# Designing a helical minibinder for a bacterial arginase

The starting design is a 66-residue minibinder with two helices joined by a loop, both resting against the target, a bacterial arginase.

Target sequence: MRNQYILTPYFLDRHDPALLDLARDDWTVNETTLQGDSEMARTLCVHRPLADRVAEAAEAGRRPVSVAGDCCATIPVMAGLQRAEIEPLFLWLDAHGDFNTWDTTPSGFLGGMPLAMMVGLGEQTMVENVRMDPIPDGDVIMSDGRDLDPGERQLVEASRLRHVPDVLELLTCDLSGRPVYVHFDTDILDPSEAPAMGYPAPGGPPSTDLERVFRHLAENCDIAALSISTWRSNMDKDGRSKSLCMGLFKILTG

Starting design: SPLERKIRRLRRLVRDLEGRISYVEKLLEKDPGNKVLITEHEELKGRLEKIIESLKEAEEQYEREQ

Backbone model:
């Protein structure tokens, strides 16, 4: 399957022009005029064209590959897949749960909520903005999810979401029979190897474990879509985190 | 058709939400004062009501177009 890369050079509503260096000639670059008086309103502007481009790629028989600065961009990707009648298993690779609601969030950070939003919990404005139907929480596999807030942990444990705390267990996880959407939040990596992260979480898997997992997924799964939540460009002066993360992502994308 | 696909998706979502609600209710039987689960239960029920309304509207539109 041929990839269609779509680069969204934003962290929520904040433009990150350093990410533009990733783009190659055949990538779609999702830059747009941001309008509105709030982080939410401006982020909605980022998401609408992303959903359109994902749907166009999938309807054309190409695999959407979304590169963005934050995990909320998975919402428009899923919306685009739904328009193309793709209902995937959703593999969420992240040190965090991104499963907070307004009632559980310690900080109000929107980037800590998108997976809850996508399964129909908490804030729904981003989901409604792109007309994404909430997905079954039983279709979600989260790994390693080592850094969960207390209320967030309760929500995860109360859900049908499959929490896989050791990424190597994914080597034996049955992902056959359905298309898979793989989301790679780069902060899953231990900060000793990928330090340019806004929310570092110690005790992560080494890159060699992720390499094994990513090869397994690429060889044994019908990967219908991919996305990556990038490092923080202003923290990656030597490009170390960028090089590692894009190298790993390449194993998934081929 | 686009409308038929929407109806199928909404029906699946209704069944999924009903199952999730049932699971949370079972957890609440064991822990009835859990504020996080109570809030989740209320949110899921509110979502189900909205999806049922959307499904009803789509089904009525489909019947009009027949």
């Amino acid at each position: 399957m041929r990839n269609q890369y779509i680069l969204t050079p934003y962290f929520l509503d904040r433009h990150d022009p350093a990410l533009l260096d990733l783009a190659r000639d055949d990538w779609t670059v999702n830059e747009t005029t941001l309008q509105g008086d709030s982080e939410m309103a401006r982020t909605l502007c980022v998401h609408r064209p992303l959903a359109d481009r994902v749907a166009e790629a999938a309807e054309a028989g190409r695999r959407p590959v979304s590169v963005a600065g934050d995990c909320c961009a998975t919402i428009p990707v899923m919306a685009g897949l739904q328009r193309a009648e793709i209902e995937p298993l959703f593999l969420w690779l992240d040190a965090h749960g991104d499963f907070n609601t307004w009632d559980t969030t310690p900080s109000g950070f929107l980037g800590g909520m998108p997976l809850a939003m996508m399964v129909g919990l908490g804030e729904q404005t981003m989901v409604e903005n792109v007309r994404m139907d909430p997905i079954p929480d039983g279709d979600v596999i989260m790994s390693d999810g080592r850094d969960l807030d207390p209320g967030e942990r309760q929500l995860v444990e109360a859900s049908r979401l499959r929490h896989v705390p050791d990424v190597l267990e994914l080597l034996t996880c049955d992902l056959s029979g359905r298309p898979v959407y793989v989301h790679f939040d780069t902060d899953i990596l231990d900060p000793s190897e990928a330090p340019a992260m806004g929310y570092p979480a110690p005790g992560g898997p080494p890159s060699t474990d992720l390499e094994r997992v990513f090869r397994h997924l690429a060889e044994n799964c019908d990967i219908a879509a991919l996305s990556i939540s990038t490092w923080r460009s202003n923290m990656d002066k030597d490009g170390r985190s960028k090089s590692l993360c894009m190298g790993l992502f390449k194993i998934l994308t081929g | 058709s686009p409308l038929e696909r929407k109806i199928r998706r909404l029906r699946r979502l209704v069944r999924d939400l009903e199952g999730r609600i049932s699971y949370v209710e079972k957890l609440l039987e064991k822990d009835p004062g859990n504020k996080v689960l109570i809030t989740e239960h209320e949110e899921l029920k509110g979502r189900l009501e909205k999806i049922i309304e959307s499904l009803k509207e789509a089904e009525e539109q489909y019947e009009r177009e027949q």

On the binder's first helix, R5, R9, R12 and R20 form salt bridges with the target's E85, E87, D133 and D137, respectively. On the second, V36, E40 and L44 cover a patch around the target's L121 and L155.

All structures and binding effects here are computed, and none has been measured. Each mutant is compared with the parent, the best design up to that point, which stays in place unless a mutant is said to succeed it.

## 1. E40R

What happens when E40R reverses a charge on the second helix? The mutant comes out behind in the prediction. E40 lies against the target's L121 and L155, whereas with arginine the binder cannot be placed reliably. The longer, positive side chain may fit poorly there.

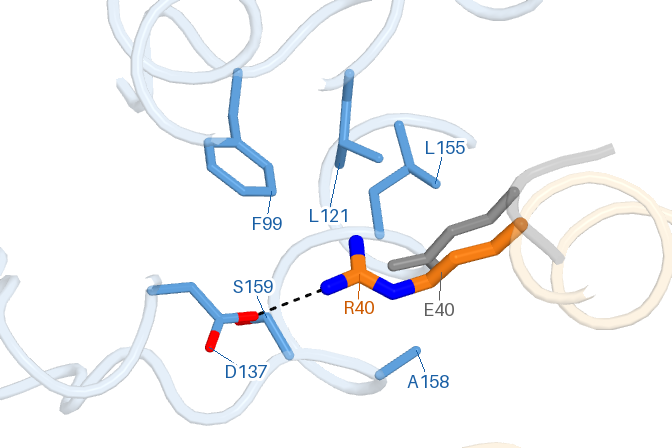
E40R near the target's L121 and L155, with the old side chain gray, the new one orange and target residues blue. In every panel, a dashed line is a polar contact in that particular model; the text counts only contacts that most of the models share.

## 2. L13M

How does L13M, on the first helix, fare? Predicted binding is about the same. Leucine touches the target's D133, while methionine shifts to P134, trading one nonpolar contact for another.

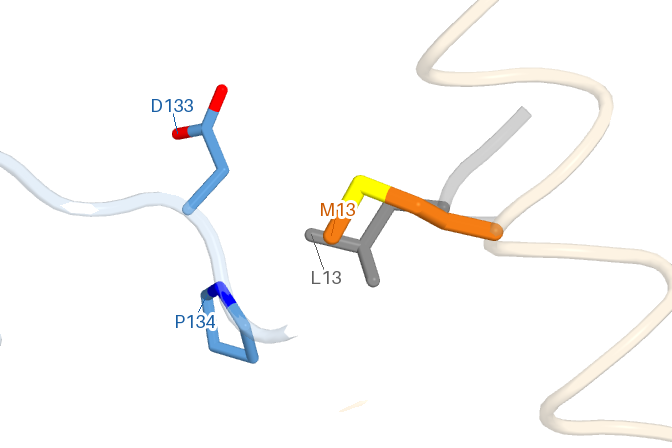
L13M beside the target's D133 and P134.

## 3. R12H, D16I, R20I and T39N

What do R12H, D16I, R20I and T39N do together? They are expected to hurt. The mutant has no dependable modelled position. It gives up the arginines that pair with the target's E87 and D137, a plausible cost, though no single replacement can be blamed.

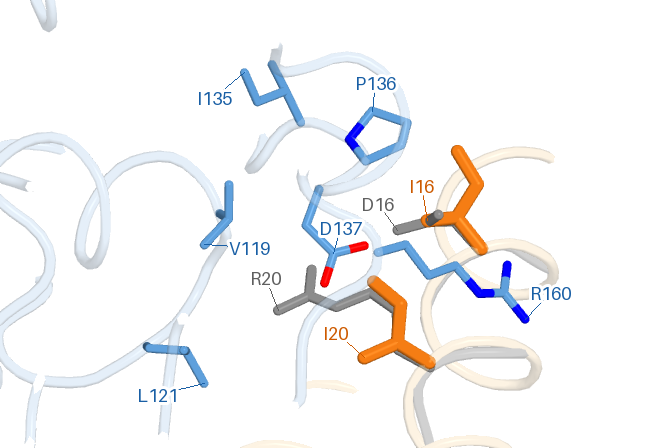
R20I and D16I, overlaid on the parent's pose, near the target's V119, P136 and D137.

## 4. Y23H

Does Y23H, a smaller ring on the first helix, make a difference? Predicted binding is stronger, and this mutant becomes the parent. Tyrosine rests on the target's A158, while histidine only grazes E157, A158 and S159. Those contacts do not explain the gain, although later models show H23 hydrogen bonding to the A158 backbone.

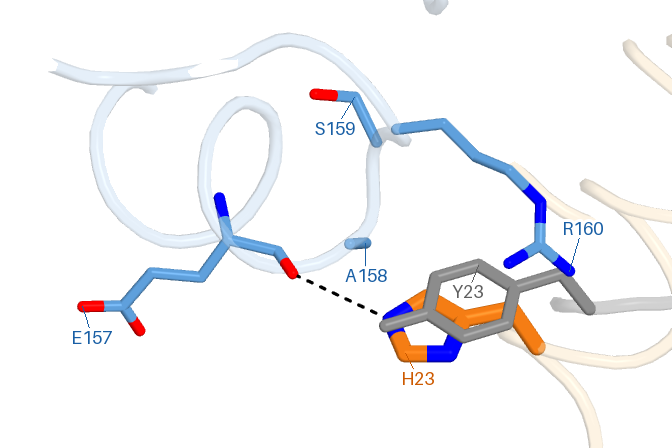
Y23H beside the target's E157, A158 and S159.

## 5. E49A, I51M, E53R and S54K

What follows from E49A, I51M, E53R and S54K on the second helix? The mutant comes out ahead in the prediction, and all four are carried forward. None of the old residues holds a lasting contact. Now M51 meets the target's P134 and K54 forms a salt bridge with its D133, while A49 and R53 stay unengaged. The wider interface probably helps, but the credit belongs to the group.

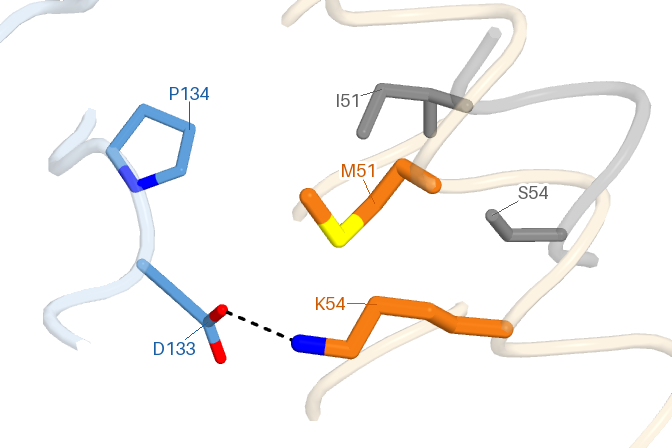
I51M and S54K beside the target's D133 and P134.

## 6. R12A, L27Y, L37N and R47K

How does the set R12A, L27Y, L37N and R47K compare? Predicted binding is much weaker. A12 loses the salt bridge to the target's E87. K47 gives up a hydrogen bond to the target's G120 backbone and makes one to Q124, and Y27 adds one to the E157 backbone. N37 makes a hydrophobic position polar, which might unsettle the binder itself. These effects cannot be separated.

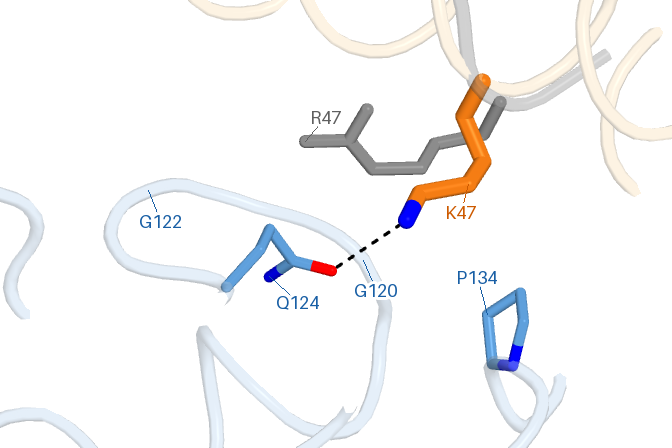
R47K near the target's G120, Q124 and P134.

## 7. R9K

Can lysine stand in for arginine in R9K? The replacement is expected to hurt. Lysine keeps the salt bridge to the target's D133 and adds one to E87, yet the binder's L13, R20 and H23 all lose contacts. Arginine's broader head may seat the first helix better.

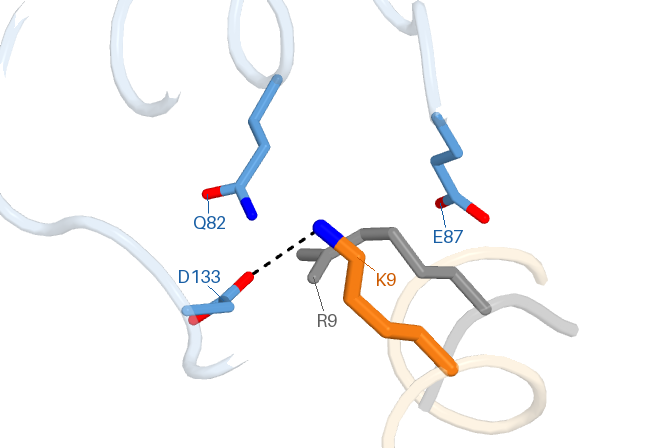
R9K among the target's Q82, E87 and D133.

## 8. L13M

What does L13M do in the current parent? This time it comes out behind in the prediction. Methionine touches the target's D133 as leucine does, but the binder's K54 loses its salt bridge to that residue. The effect of a replacement evidently can depend on its neighbours.

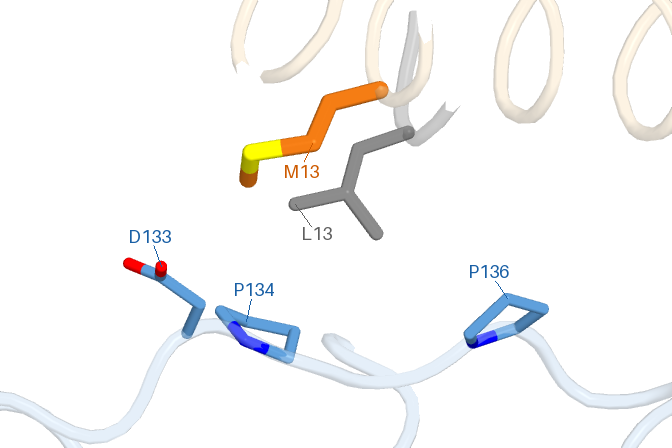
L13M near the target's D133, P134 and P136.

## 9. R5Q, R12K, D16Q and K50A

Where do R5Q, R12K, D16Q and K50A lead? Predicted binding is far weaker, and the binder's placement becomes uncertain. Glutamine cannot keep R5's salt bridge to the target's E85, and the residues facing its E87 and P136 change too. Any of the four could contribute.

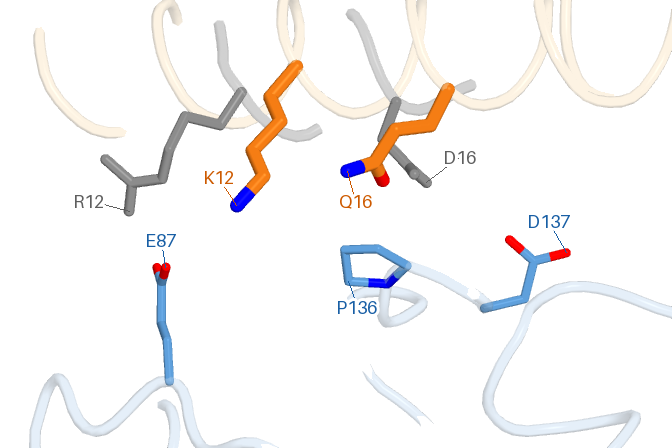
D16Q and R12K near the target's E87, P136 and D137.

## 10. D16G, N34S, V36H and K54R

What about combining D16G, N34S, V36H and K54R? The mutant falls far behind in the prediction, with no trustworthy binding position. In the parent, N34 hydrogen bonds to the target's Q154, and V36 nestles against its T104, Q154 and L155. Histidine might crowd that spot and glycine might loosen the first helix, but neither is tested alone.

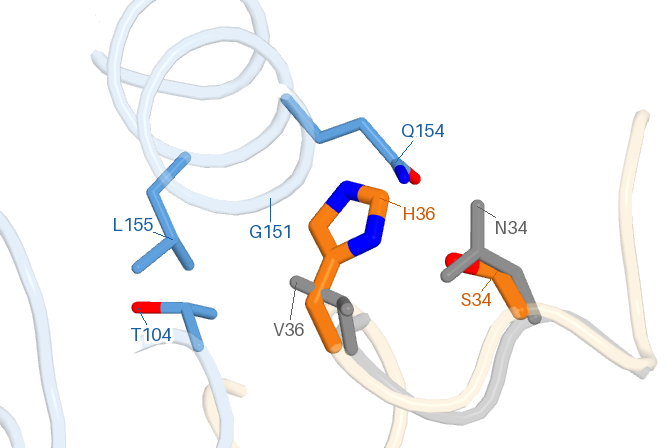
V36H and N34S, overlaid on the parent's pose, near the target's T104, Q154 and L155.

## 11. E43R

How does the charge reversal E43R play out on the second helix? It is expected to hurt badly. Arginine gains a salt bridge with the target's D103 but abandons glutamate's contact with L121 and its hydrogen bond to the G122 backbone. The binder's K54 also loses its salt bridge. The new charge pair seems a poor exchange.

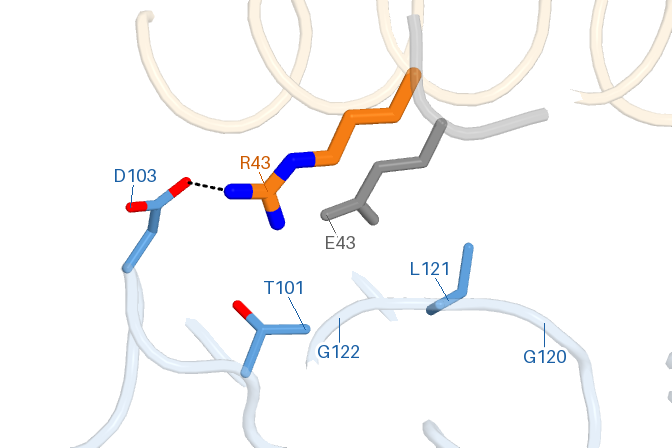
E43R near the target's D103, L121 and G122.

## 12. R47A

What comes of shortening a second-helix side chain with R47A? Predicted binding is far stronger, making this the new parent. Arginine hydrogen bonds to the target's G120 backbone and leans on Q124, whereas alanine just brushes G120. Meanwhile the binder's R9 gains contacts with the target's Q82, E87 and D133. Removing a long, charged side chain may let the whole binder settle better.

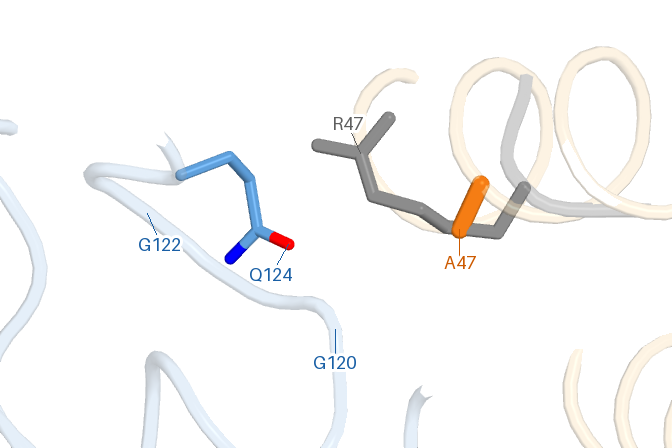
R47A beside the target's G120, G122 and Q124.

## 13. M51R

How does M51R fare beside the target's D133? It comes out far behind in the prediction. Methionine lies against the target's D133 and P134. Arginine keeps the P134 contact and forms a salt bridge with D133, but the binder's R9 and L13 lose contacts. With R9 and K54 already paired to D133, another positive charge may crowd it.

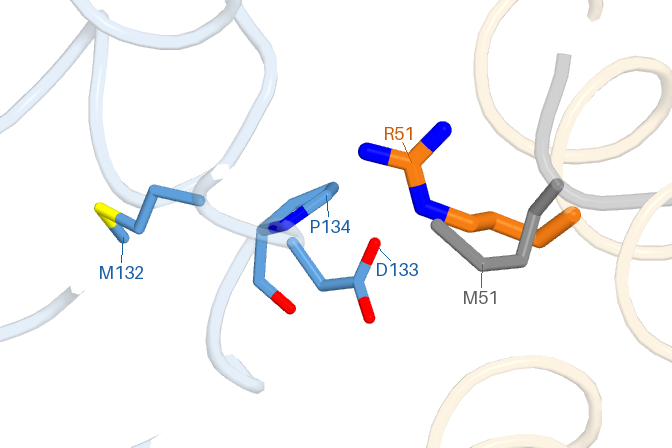
M51R beside the target's D133 and P134.

## 14. L13R

And what of a positive charge on the first helix, through L13R? Predicted binding is weaker. Arginine gives up leucine's contact with the target's P136 and forms salt bridges with E87 and D133, while the binder's R9 loses its hold on Q82 and D133. The two arginines appear to compete.

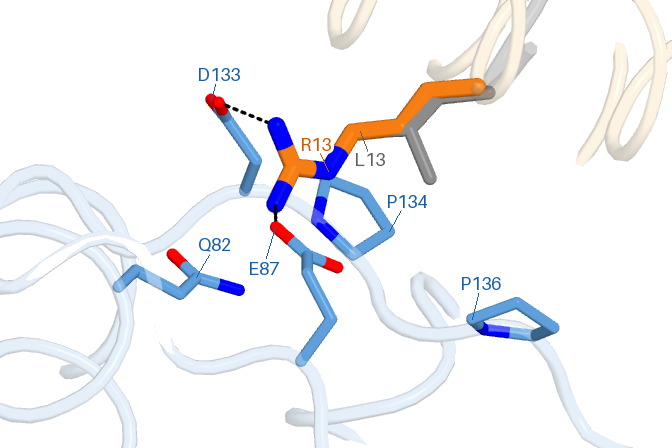
L13R near the target's E87, D133 and P136.

## 15. L17Q

Does L17Q, on the first helix, matter? It is expected to hurt. Leucine only skims the target's P134, and glutamine makes no lasting contact. The binder's M51 also slips off the target's D133, so leucine may serve mainly to support the two helices.

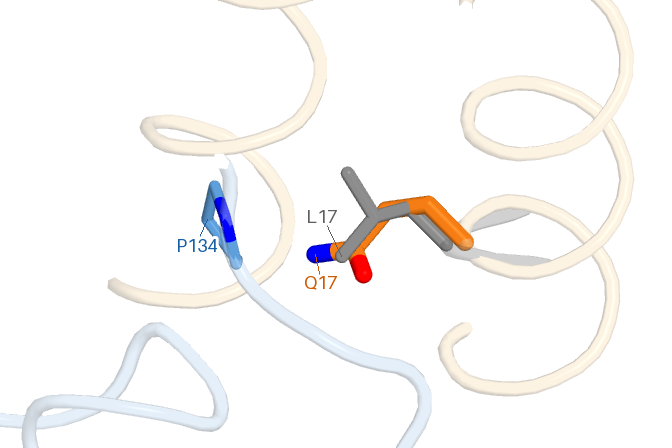
L17Q near the target's P134.

## 16. R20Q

What is the effect of removing a first-helix charge with R20Q? The mutant comes out behind in the prediction. Arginine forms a salt bridge with the target's D137 and hydrogen bonds to the V119 backbone. Glutamine hydrogen bonds to the target's D137, R160 and A158 backbone, which apparently cannot make up for the lost charge and reach.

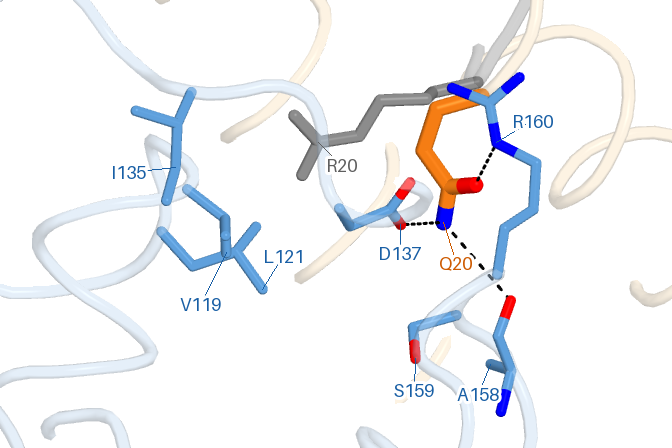
R20Q among the target's V119, D137, A158 and R160.

## 17. L27W

What does a large ring do in L27W? Predicted binding is essentially unchanged, so leucine stays. Tryptophan keeps the contact with the target's A158 and extends to E157, suggesting spare room but little to gain.

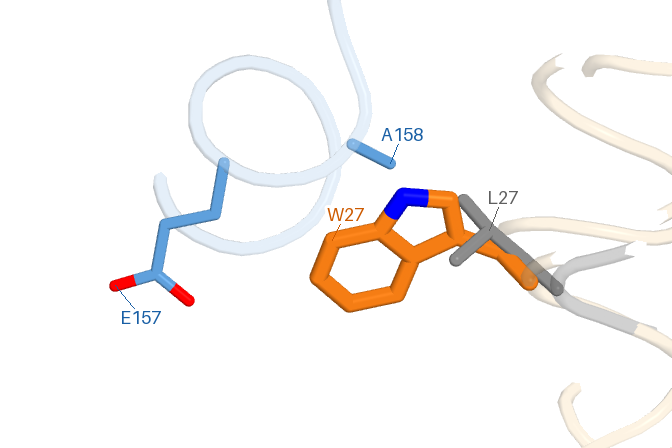
L27W beside the target's E157 and A158.

## What this target wants from a binder

The best design is mutant 12, carrying Y23H, R47A, E49A, I51M, E53R and S54K. It comes out far ahead of the start in the prediction, with a confidently modelled interface.

Final design: SPLERKIRRLRRLVRDLEGRISHVEKLLEKDPGNKVLITEHEELKGALAKMIRKLKEAEEQYEREQ

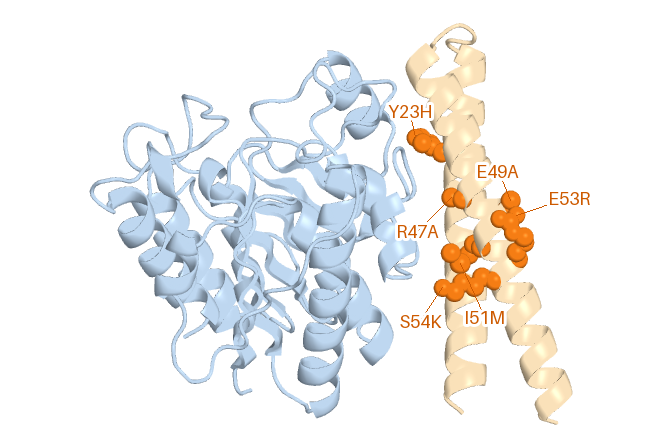
The final complex, with the target pale blue, the binder pale orange and side chains that differ from the start as orange spheres.

The predictions favor positive side chains facing the target's acidic residues: arginine at binder position 9 for E87 and D133, and at 20 for D137. The binder's R5, K50 and K54 also pair with the target's E85, E128 and D133, respectively, though none is tested alone.

Among these charges, the favored binder keeps nonpolar L13 and M51 over the target's stretch from D133 to P136, with L17 nearby. Its V36, E40, E43 and L44 cover the target's L121 and L155 patch, with glutamate preferred to arginine at 40 and 43. Histidine is favored over tyrosine at binder position 23, and alanine over arginine at 47, facing the target's G120.

The predictions discourage arginine at binder positions 13, 43 and 51, where each new salt bridge comes at the cost of existing contacts, and glutamine at 17 or 20.